Student: The target is the KEOPS complex Pcc1-like subunit from Haloferacaceae: MYLSHPVRRMRDDPLDDEVAELRVEPADDDARAALETRVESLGGSLERELRFGGVVVSLAESAVTDLCELDGIERIETVDTLGY

The starting nanobody, numbered sequentially along its chain, is: QVQLVESVGGLVQPGDSLRLSCAASGPKVPILTMAWFRQVPGKEREFVSHIIGRRSTNYADSVEGRFTISRDSAKRTVYLQMNTLAPEDTAAYYCAASTRIPRLSRLNEEEFSWGQGTLVTVSS

Computed backbone of the complex, before any changes:
């Protein structure tokens, strides 16, 4: 599983009451369904679907470590909303 | 269950500013969404502003540019800075908080804990 550097920081040292917006790439439809269920159970939200099966999710930084424990996730990285 | 206590509102003149605050107490679970709503008697409660996490803010069109939402996570408090107040801003203002993030930018009011409301009157 690939984790971008900001995701590793969130996993290891989350900020209180901060929200992560993440691009997640499940390996298959079963992993995607498990991801969506886990995000919902953590109080997060599925924001949008990406081409090629990726999804954008939002959840508490304190929940990122739980997300990283899922099977069948290939990549988790932050979404760059400003571009600069 | 999180409990919310709003500051005392006020009576002000058109063009004045007022700052509301709302402090959360109870269980120390993360509060992911904090919001302000308002209600004129006889009308439905309407959205004013929300903050998701520490920085993701959204405003109703009628208040954008005049009102600013912010929070202090250490104090578990949300603020509403209201500038350039007009008689149309007269309402009961309600603080709301949730441990969830709204789906597709929709606020599900059933997921919120609610304050008691505080009256803001802008004289005409």
């Amino acid at each position: 599983m690939y984790l971008s550097h900001p995701v590793r920081r969130m996993r290891d040292d989350p900020l209180d009451d901060e929200v992560a917006e993440l691009r997640v790439e499940p390996a298959d439809d079963d992993a995607r369904a498990a991801l969506e269920t886990r995000v919902e159970s953590l109080g997060g939200s599925l924001e949008r679907e990406l081409r090629f099966g990726g999804v954008v999710v939002s959840l508490a930084e304190s929940a990122v470590t739980d997300l990283c424990e899922l099977d069948g996730i290939e990549r988790i990285e932050t979404v760059d909303t400003l571009g600069y | 269950q999180v409990q919310l206590v709003e500051s005392v509102g006020g009576l002000v003149q058109p063009g004045d500013s007022l700052r509301l605050s709302c402090a959360a107490s109870g269980p120390k679970v993360p509060i992911l969404t904090m919001a302000w709503f308002r209600q004129v008697p006889g009308k439905e409660r309407e959205f004013v502003s929300h903050i998701i996490g520490r920085r993701s803010t959204n405003y109703a069109d009628s208040v954008e540019g005049r009102f600013t939402i912010s929070r202090d996570s250490a104090k578990r408090t949300v603020y509403l800075q209201m500038n350039t107040l007009a008689p149309e801003d007269t309402a009961a203002y309600y603080c709301a908080a949730s441990t969830r993030i709204p789906r597709l930018s929709r606020l599900n009011e059933e997921e919120f804990s609610w304050g008691q409301g505080t009256l803001v009157t802008v004289s005409s």

Tutor: All structures and binding changes here are computed predictions rather than measurements.

Student: If Pro30→Asn/Ile101→Val were made in the nanobody, would predicted binding suffer?

Tutor: No, it would improve, and this becomes the running best. The start has no reliable placement on the target. Now Asn30 in CDR1 hydrogen-bonds to the target's Ser62 and Asp17 backbone. Val101 in CDR3 rests against target Val19, Gly44, Ser45 and Ser58, with a backbone-to-backbone hydrogen bond to Gly43. Neither mutation can be credited alone.

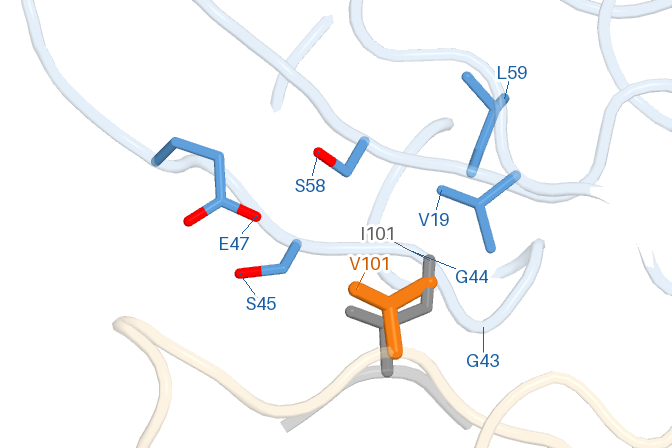
Ile101→Val near target Val19, Gly43 and Ser58, with the old side chain gray, the new one orange and target residues blue. In every panel, a dashed line is a polar contact in that particular model; the text follows the consensus of the predictions, so the two can differ.

Student: Does Asn30→Phe help or hurt?

Tutor: It hurts predicted binding badly. A phenyl ring cannot make the amide's hydrogen bonds to target Asp17 and Ser62, which may be why the placement becomes uncertain.

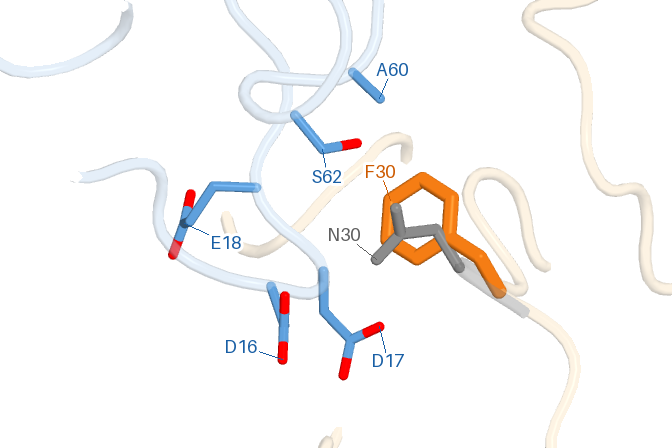
Asn30→Phe beside target Asp17 and Ser62.

Student: Would Gly53→Arg/Arg55→His bind better or worse than the running best?

Tutor: Far worse, by prediction, with no dependable pose. In CDR2, Gly53 grazes target Asp17, Glu18 and Val19, while the binder's Arg55 forms a salt bridge with that glutamate. Added bulk at 53 and lost charge at 55 could both contribute.

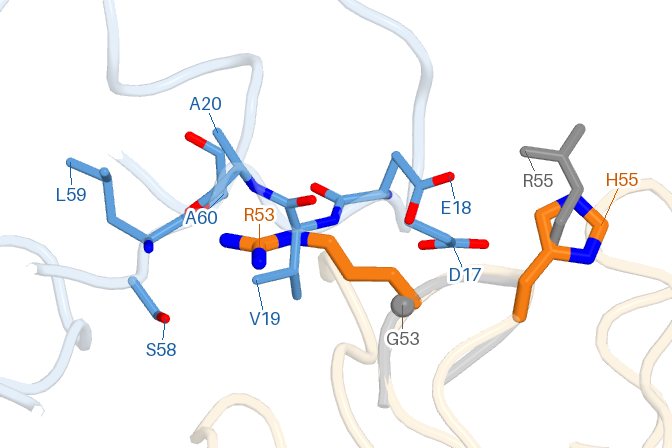
Gly53→Arg/Arg55→His laid onto the earlier pose, near target Asp17, Glu18 and Val19.

Student: Does Leu32→Phe/Pro102→Val bind less well than the running best?

Tutor: Yes, less well in the model, and its placement is unclear. Leu32 in CDR1 nestles against target Asp17, Val19 and Ala60, where a ring may not fit. The binder's Pro102 only brushes target Ser45, but this candidate cannot separate the two effects.

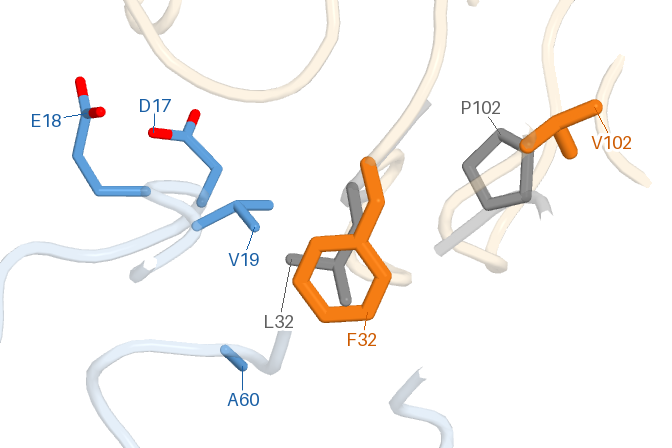
Leu32→Phe/Pro102→Val with target Asp17, Val19 and Ala60.

Student: Explain briefly how Pro102→Gln changes binding.

Tutor: It greatly boosts predicted binding and is carried forward. Gln102 itself makes no lasting target contact. Elsewhere, binder Ser73 gains a hydrogen bond to target Asp17, and binder Arg103 gains a salt bridge to target Glu47 and a hydrogen bond to Ser58. Removing proline's backbone constraint may let CDR3 settle better.

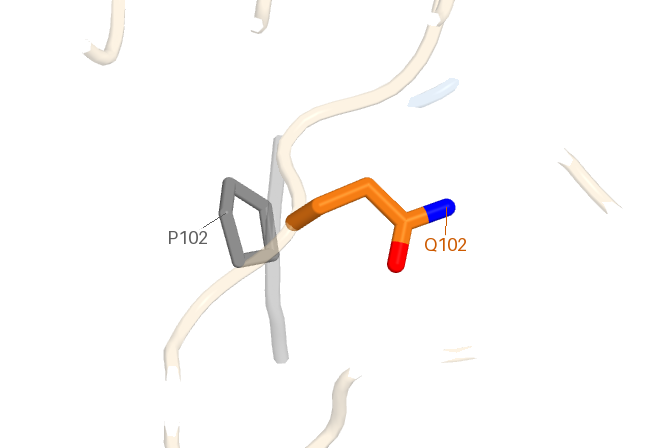
Pro102→Gln, with no target residue close enough to draw.

Student: If Asn30→Pro/Val101→Ile were made now, would binding suffer?

Tutor: Yes, restoring these starting residues weakens predicted binding. Pro30 only skims target Asp17 and Ser62, losing the hydrogen bonds. Ile101 keeps the backbone bond to target Gly43 and similar packing, so position 30 seems the likelier cause, though it is not isolated.

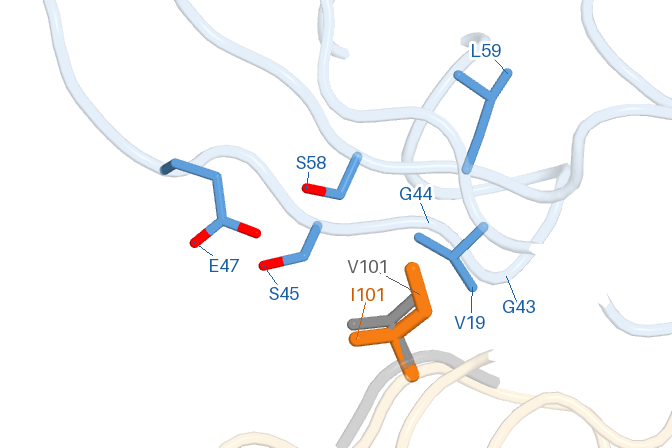
Val101→Ile among target Val19, Gly43, Ser58 and Leu59.

Student: Does Leu32→Tyr help or hurt?

Tutor: It severely hurts modelled binding, leaving no convincing pose. The leucine lies against target Val19 and Ala60, a small nonpolar patch that probably cannot accommodate a broad aromatic ring.

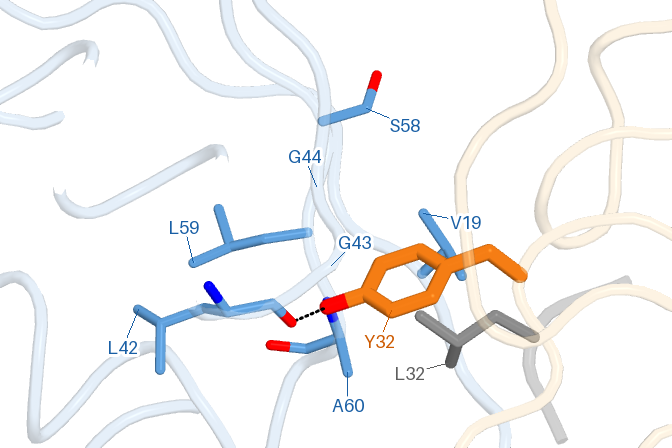
Leu32→Tyr near target Val19 and Ala60.

Student: Would Ile52→Val/Arg54→Gln bind better or worse than the running best?

Tutor: Neither; the prediction is about the same, and the pair is not kept. In CDR2, the shorter Val52 hardly reaches target Val19. Gln54 keeps its packing and backbone hydrogen bond with target Glu18, and bonds to the target backbone at Asp17 instead of Asp16. Positive charge at 54 therefore looks dispensable.

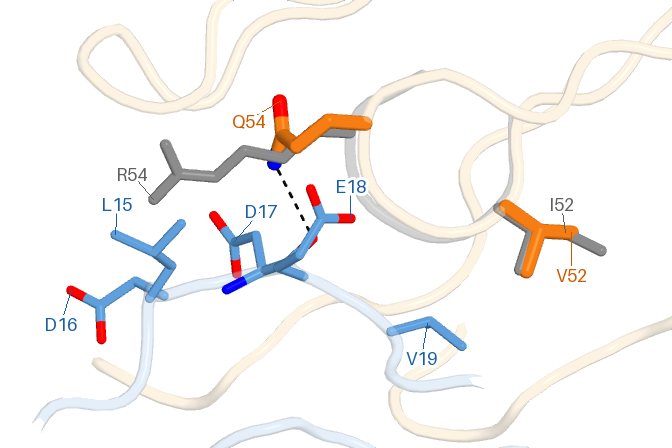
Ile52→Val/Arg54→Gln along target Asp16, Asp17, Glu18 and Val19.

Student: Does Arg100→Gln bind less well than the running best?

Tutor: Yes, it is expected to bind less well. Arg100 in CDR3 forms both a salt bridge with Glu40, in a target helix, and a hydrogen bond to its backbone. Neutral, shorter glutamine loses both and only leans on target Gly43.

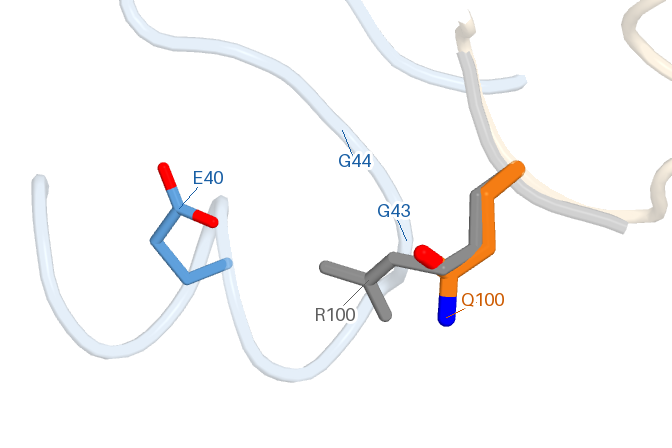
Arg100→Gln near target Glu40 and Gly43.

Student: How does Leu32→Phe/Val101→Leu change binding?

Tutor: It sharply erodes predicted binding, and no trustworthy pose remains. The binder's Leu32 and Val101 both press on target Val19, so enlarging them may overcrowd that strand. The share due to Leu101 is unknown.

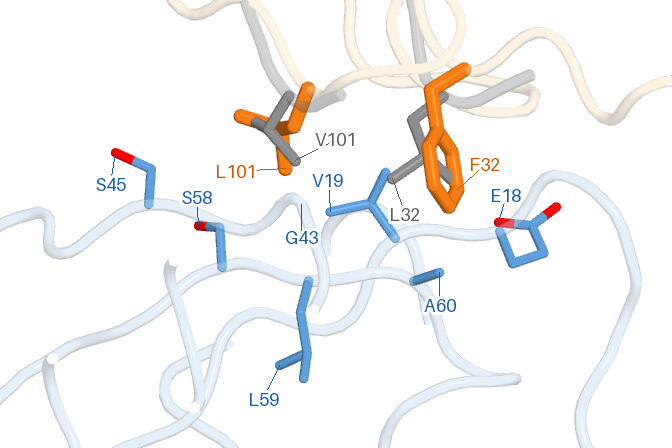
Leu32→Phe/Val101→Leu around target Val19, Ser58 and Ala60.

Student: If Gly53→Leu were made, would binding suffer?

Tutor: Yes, heavily, according to the model, which can no longer place the binder with confidence. The glycine sits just against target Asp17, Glu18 and Val19. Its faint contact probably reflects a close approach with little room for a side chain.

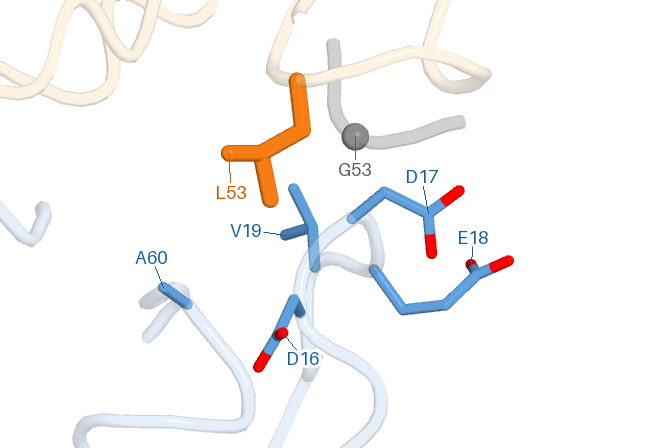
Gly53→Leu beside target Asp17, Glu18 and Val19.

Student: Does Arg100→Glu help or hurt?

Tutor: It hurts computed binding greatly. Like glutamine, glutamate keeps contact with target Gly43 and loses the bonds to Glu40. It also brings a negative charge toward that acidic residue, and repulsion plausibly explains the larger penalty.

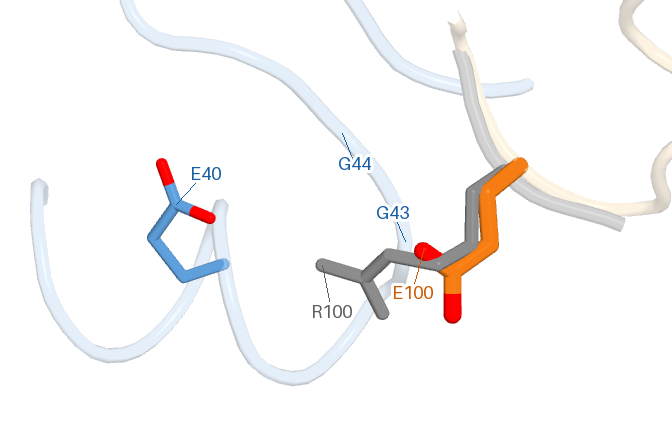
Arg100→Glu near target Glu40 and Gly43.

Student: Would Ile52→Val/Arg106→Tyr bind better or worse than the running best?

Tutor: Better, by prediction, and both mutations are kept. Arg106 in CDR3 only brushes target Ser45 and Leu46, whereas tyrosine lies against target Ser45 and Glu47 and hydrogen-bonds to both. Binder Val52 eases off target Val19, and binder Val101 loses its packing with target Gly44 and Ser45. Tyrosine, offering both a ring and a hydroxyl, is a plausible source of the gain, but this pair doesn't isolate it.

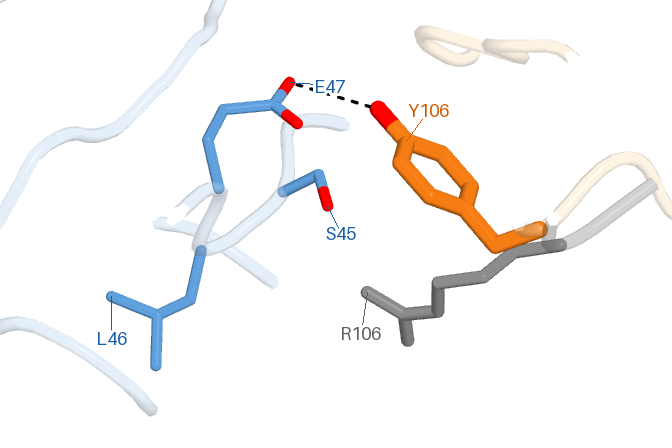
Arg106→Tyr beside target Ser45, Leu46 and Glu47.

Student: Does Tyr106→Ser bind less well than this running best?

Tutor: Yes, predicted binding drops. Serine has a hydroxyl but apparently lacks the reach, and its hold on target Ser45 and Glu47 is gone. Binder Val101 regains target Gly44 and Ser45 without making up the loss, which supports a contribution from tyrosine itself.

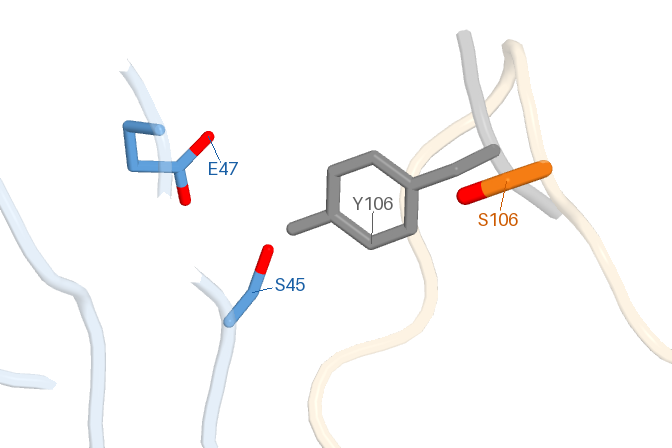
Tyr106→Ser with target Ser45 and Glu47.

Student: What does Asn58→Asp/Arg100→Lys do to binding?

Tutor: It erodes modelled binding. Lysine is positive, yet makes neither of arginine's bonds to target Glu40, suggesting that reach and shape matter too. Binder Tyr106 also loses target Glu47 and its packing against Ser45. The binder's position 58, in CDR2, has no stable contact either way, though an effect of its new charge cannot be excluded.

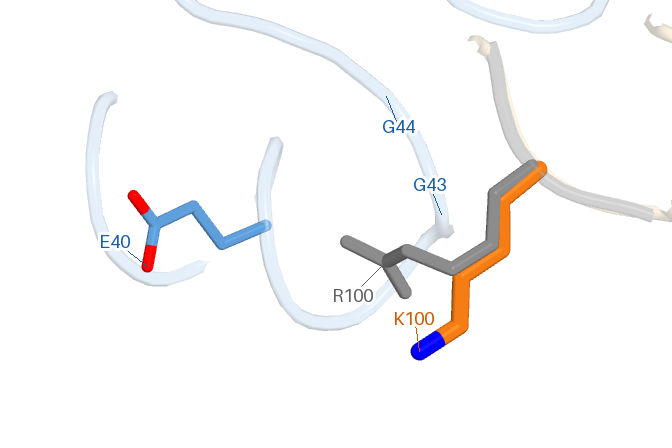
Arg100→Lys near target Glu40 and Gly43.

Student: If Leu32→Phe were made alone, would binding suffer?

Tutor: Yes, predicted binding would fall steeply, with no settled pose. Leucine's fit against target Asp17, Val19 and Ala60 seems to depend on shape as well as hydrophobicity. Phenylalanine alone could thus account for the losses in the earlier pairs containing it.

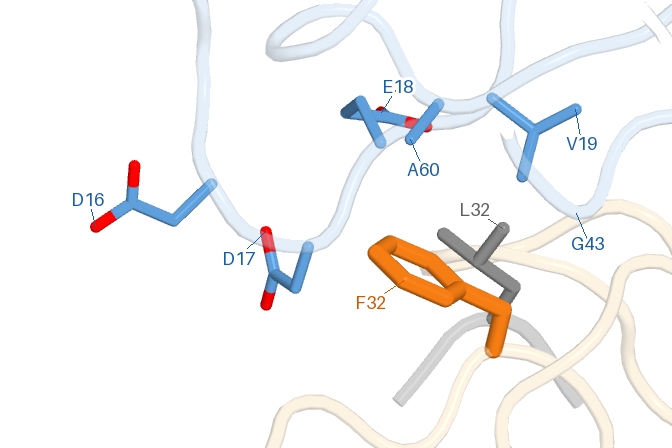
Leu32→Phe among target Asp17, Val19 and Ala60.

Student: Does Arg54→Pro help or hurt?

Tutor: It hurts a great deal in the prediction. Proline still touches target Glu18, but the hydrogen bonds to Glu18 and the Asp16 backbone vanish. Unlike glutamine, proline has no backbone NH to donate, which likely explains the difference. The binder's framework residues Arg71 and Ser73 also lose contacts with target Asp17, and its Tyr106 stops packing against target Glu47.

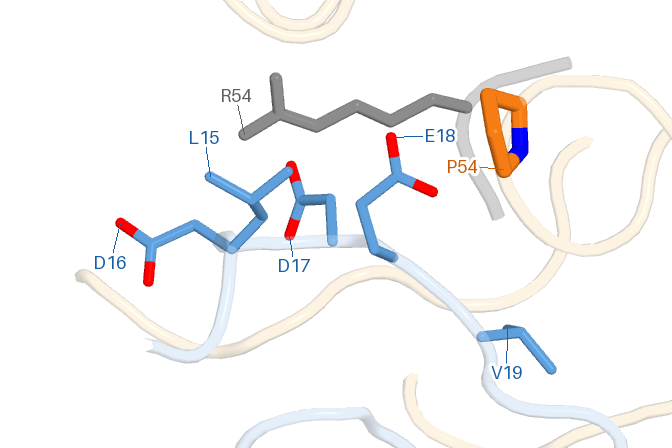
Arg54→Pro beside target Asp16, Asp17 and Glu18.

Student: Would Val101→Gly bind better or worse than the running best?

Tutor: Far worse, as computed, with no reliable placement. Glycine could in principle keep the backbone bond to target Gly43, but it has no side chain to cover target Val19 and Ser58, and it may loosen CDR3.

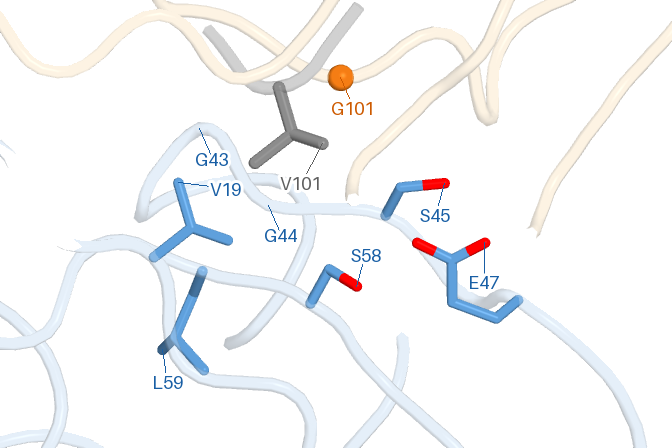
Val101→Gly near target Val19, Gly43 and Ser58.

Student: Does Ile31→Val/Gly53→Leu bind less well than the running best?

Tutor: Yes, much less well by prediction, and the pose is uncertain. Ile31 in CDR1 bonds to target Asp17 through its backbone, which valine could also do. Gly53→Leu is already damaging alone, so it probably suffices to explain this candidate.

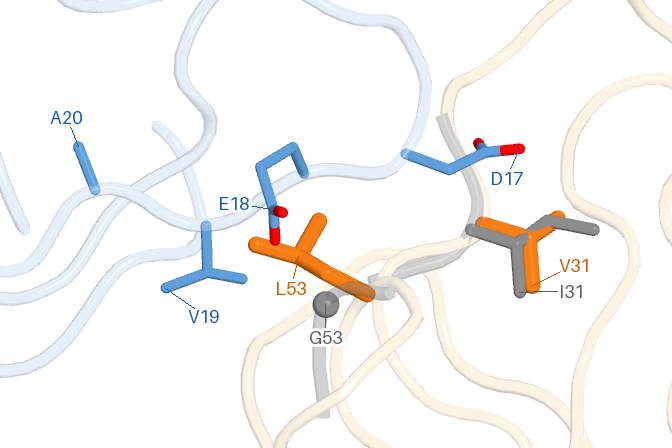
Ile31→Val/Gly53→Leu laid onto the earlier pose, near target Asp17, Glu18 and Val19.

Student: Which design is best overall?

Tutor: The one carrying Pro30→Asn/Ile52→Val/Ile101→Val/Pro102→Gln/Arg106→Tyr. It has a confidently modelled interface and is predicted to bind far better than the start: QVQLVESVGGLVQPGDSLRLSCAASGPKVNILTMAWFRQVPGKEREFVSHIVGRRSTNYADSVEGRFTISRDSAKRTVYLQMNTLAPEDTAAYYCAASTRVQRLSYLNEEEFSWGQGTLVTVSS

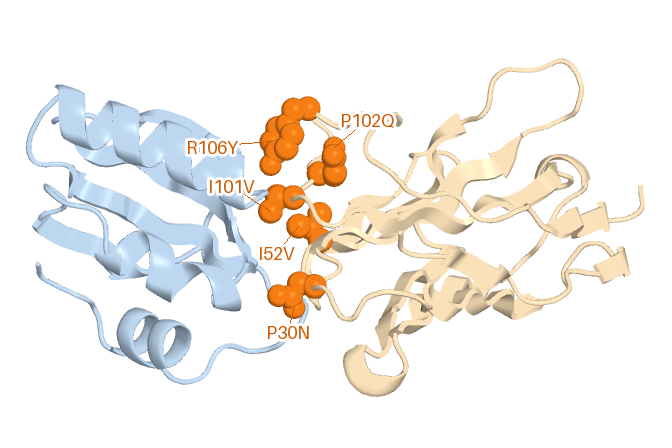
The whole final complex, with the target pale blue, the binder pale orange and side chains that differ from the start as orange spheres.

Student: What does this target want from a binder?

Tutor: The predictions favor hydrogen-bond donors and positive charges around its acidic residues, with modest aliphatic side chains on its Val19.

Along the target's Asp16 to Glu18 loop, that means the binder's Asn30 amide, backbone hydrogen bonds from positions 31 and 54, salt bridges from Arg55 and Arg71, and a hydrogen bond from Ser73. The binder's Leu32 and Val101 supply the nonpolar packing. In CDR3, the predictions favor Arg100 for target Glu40, Arg103 for target Glu47, Tyr106 across target Ser45 and Glu47, and glutamine over proline at 102.

They disfavor phenylalanine at binder position 30, aromatic rings at 32, bulk in place of Gly53, proline at 54, and shrinking Val101 or Tyr106. Every tested replacement of Arg100 also comes with weaker predicted binding, most of all the one that reverses its charge.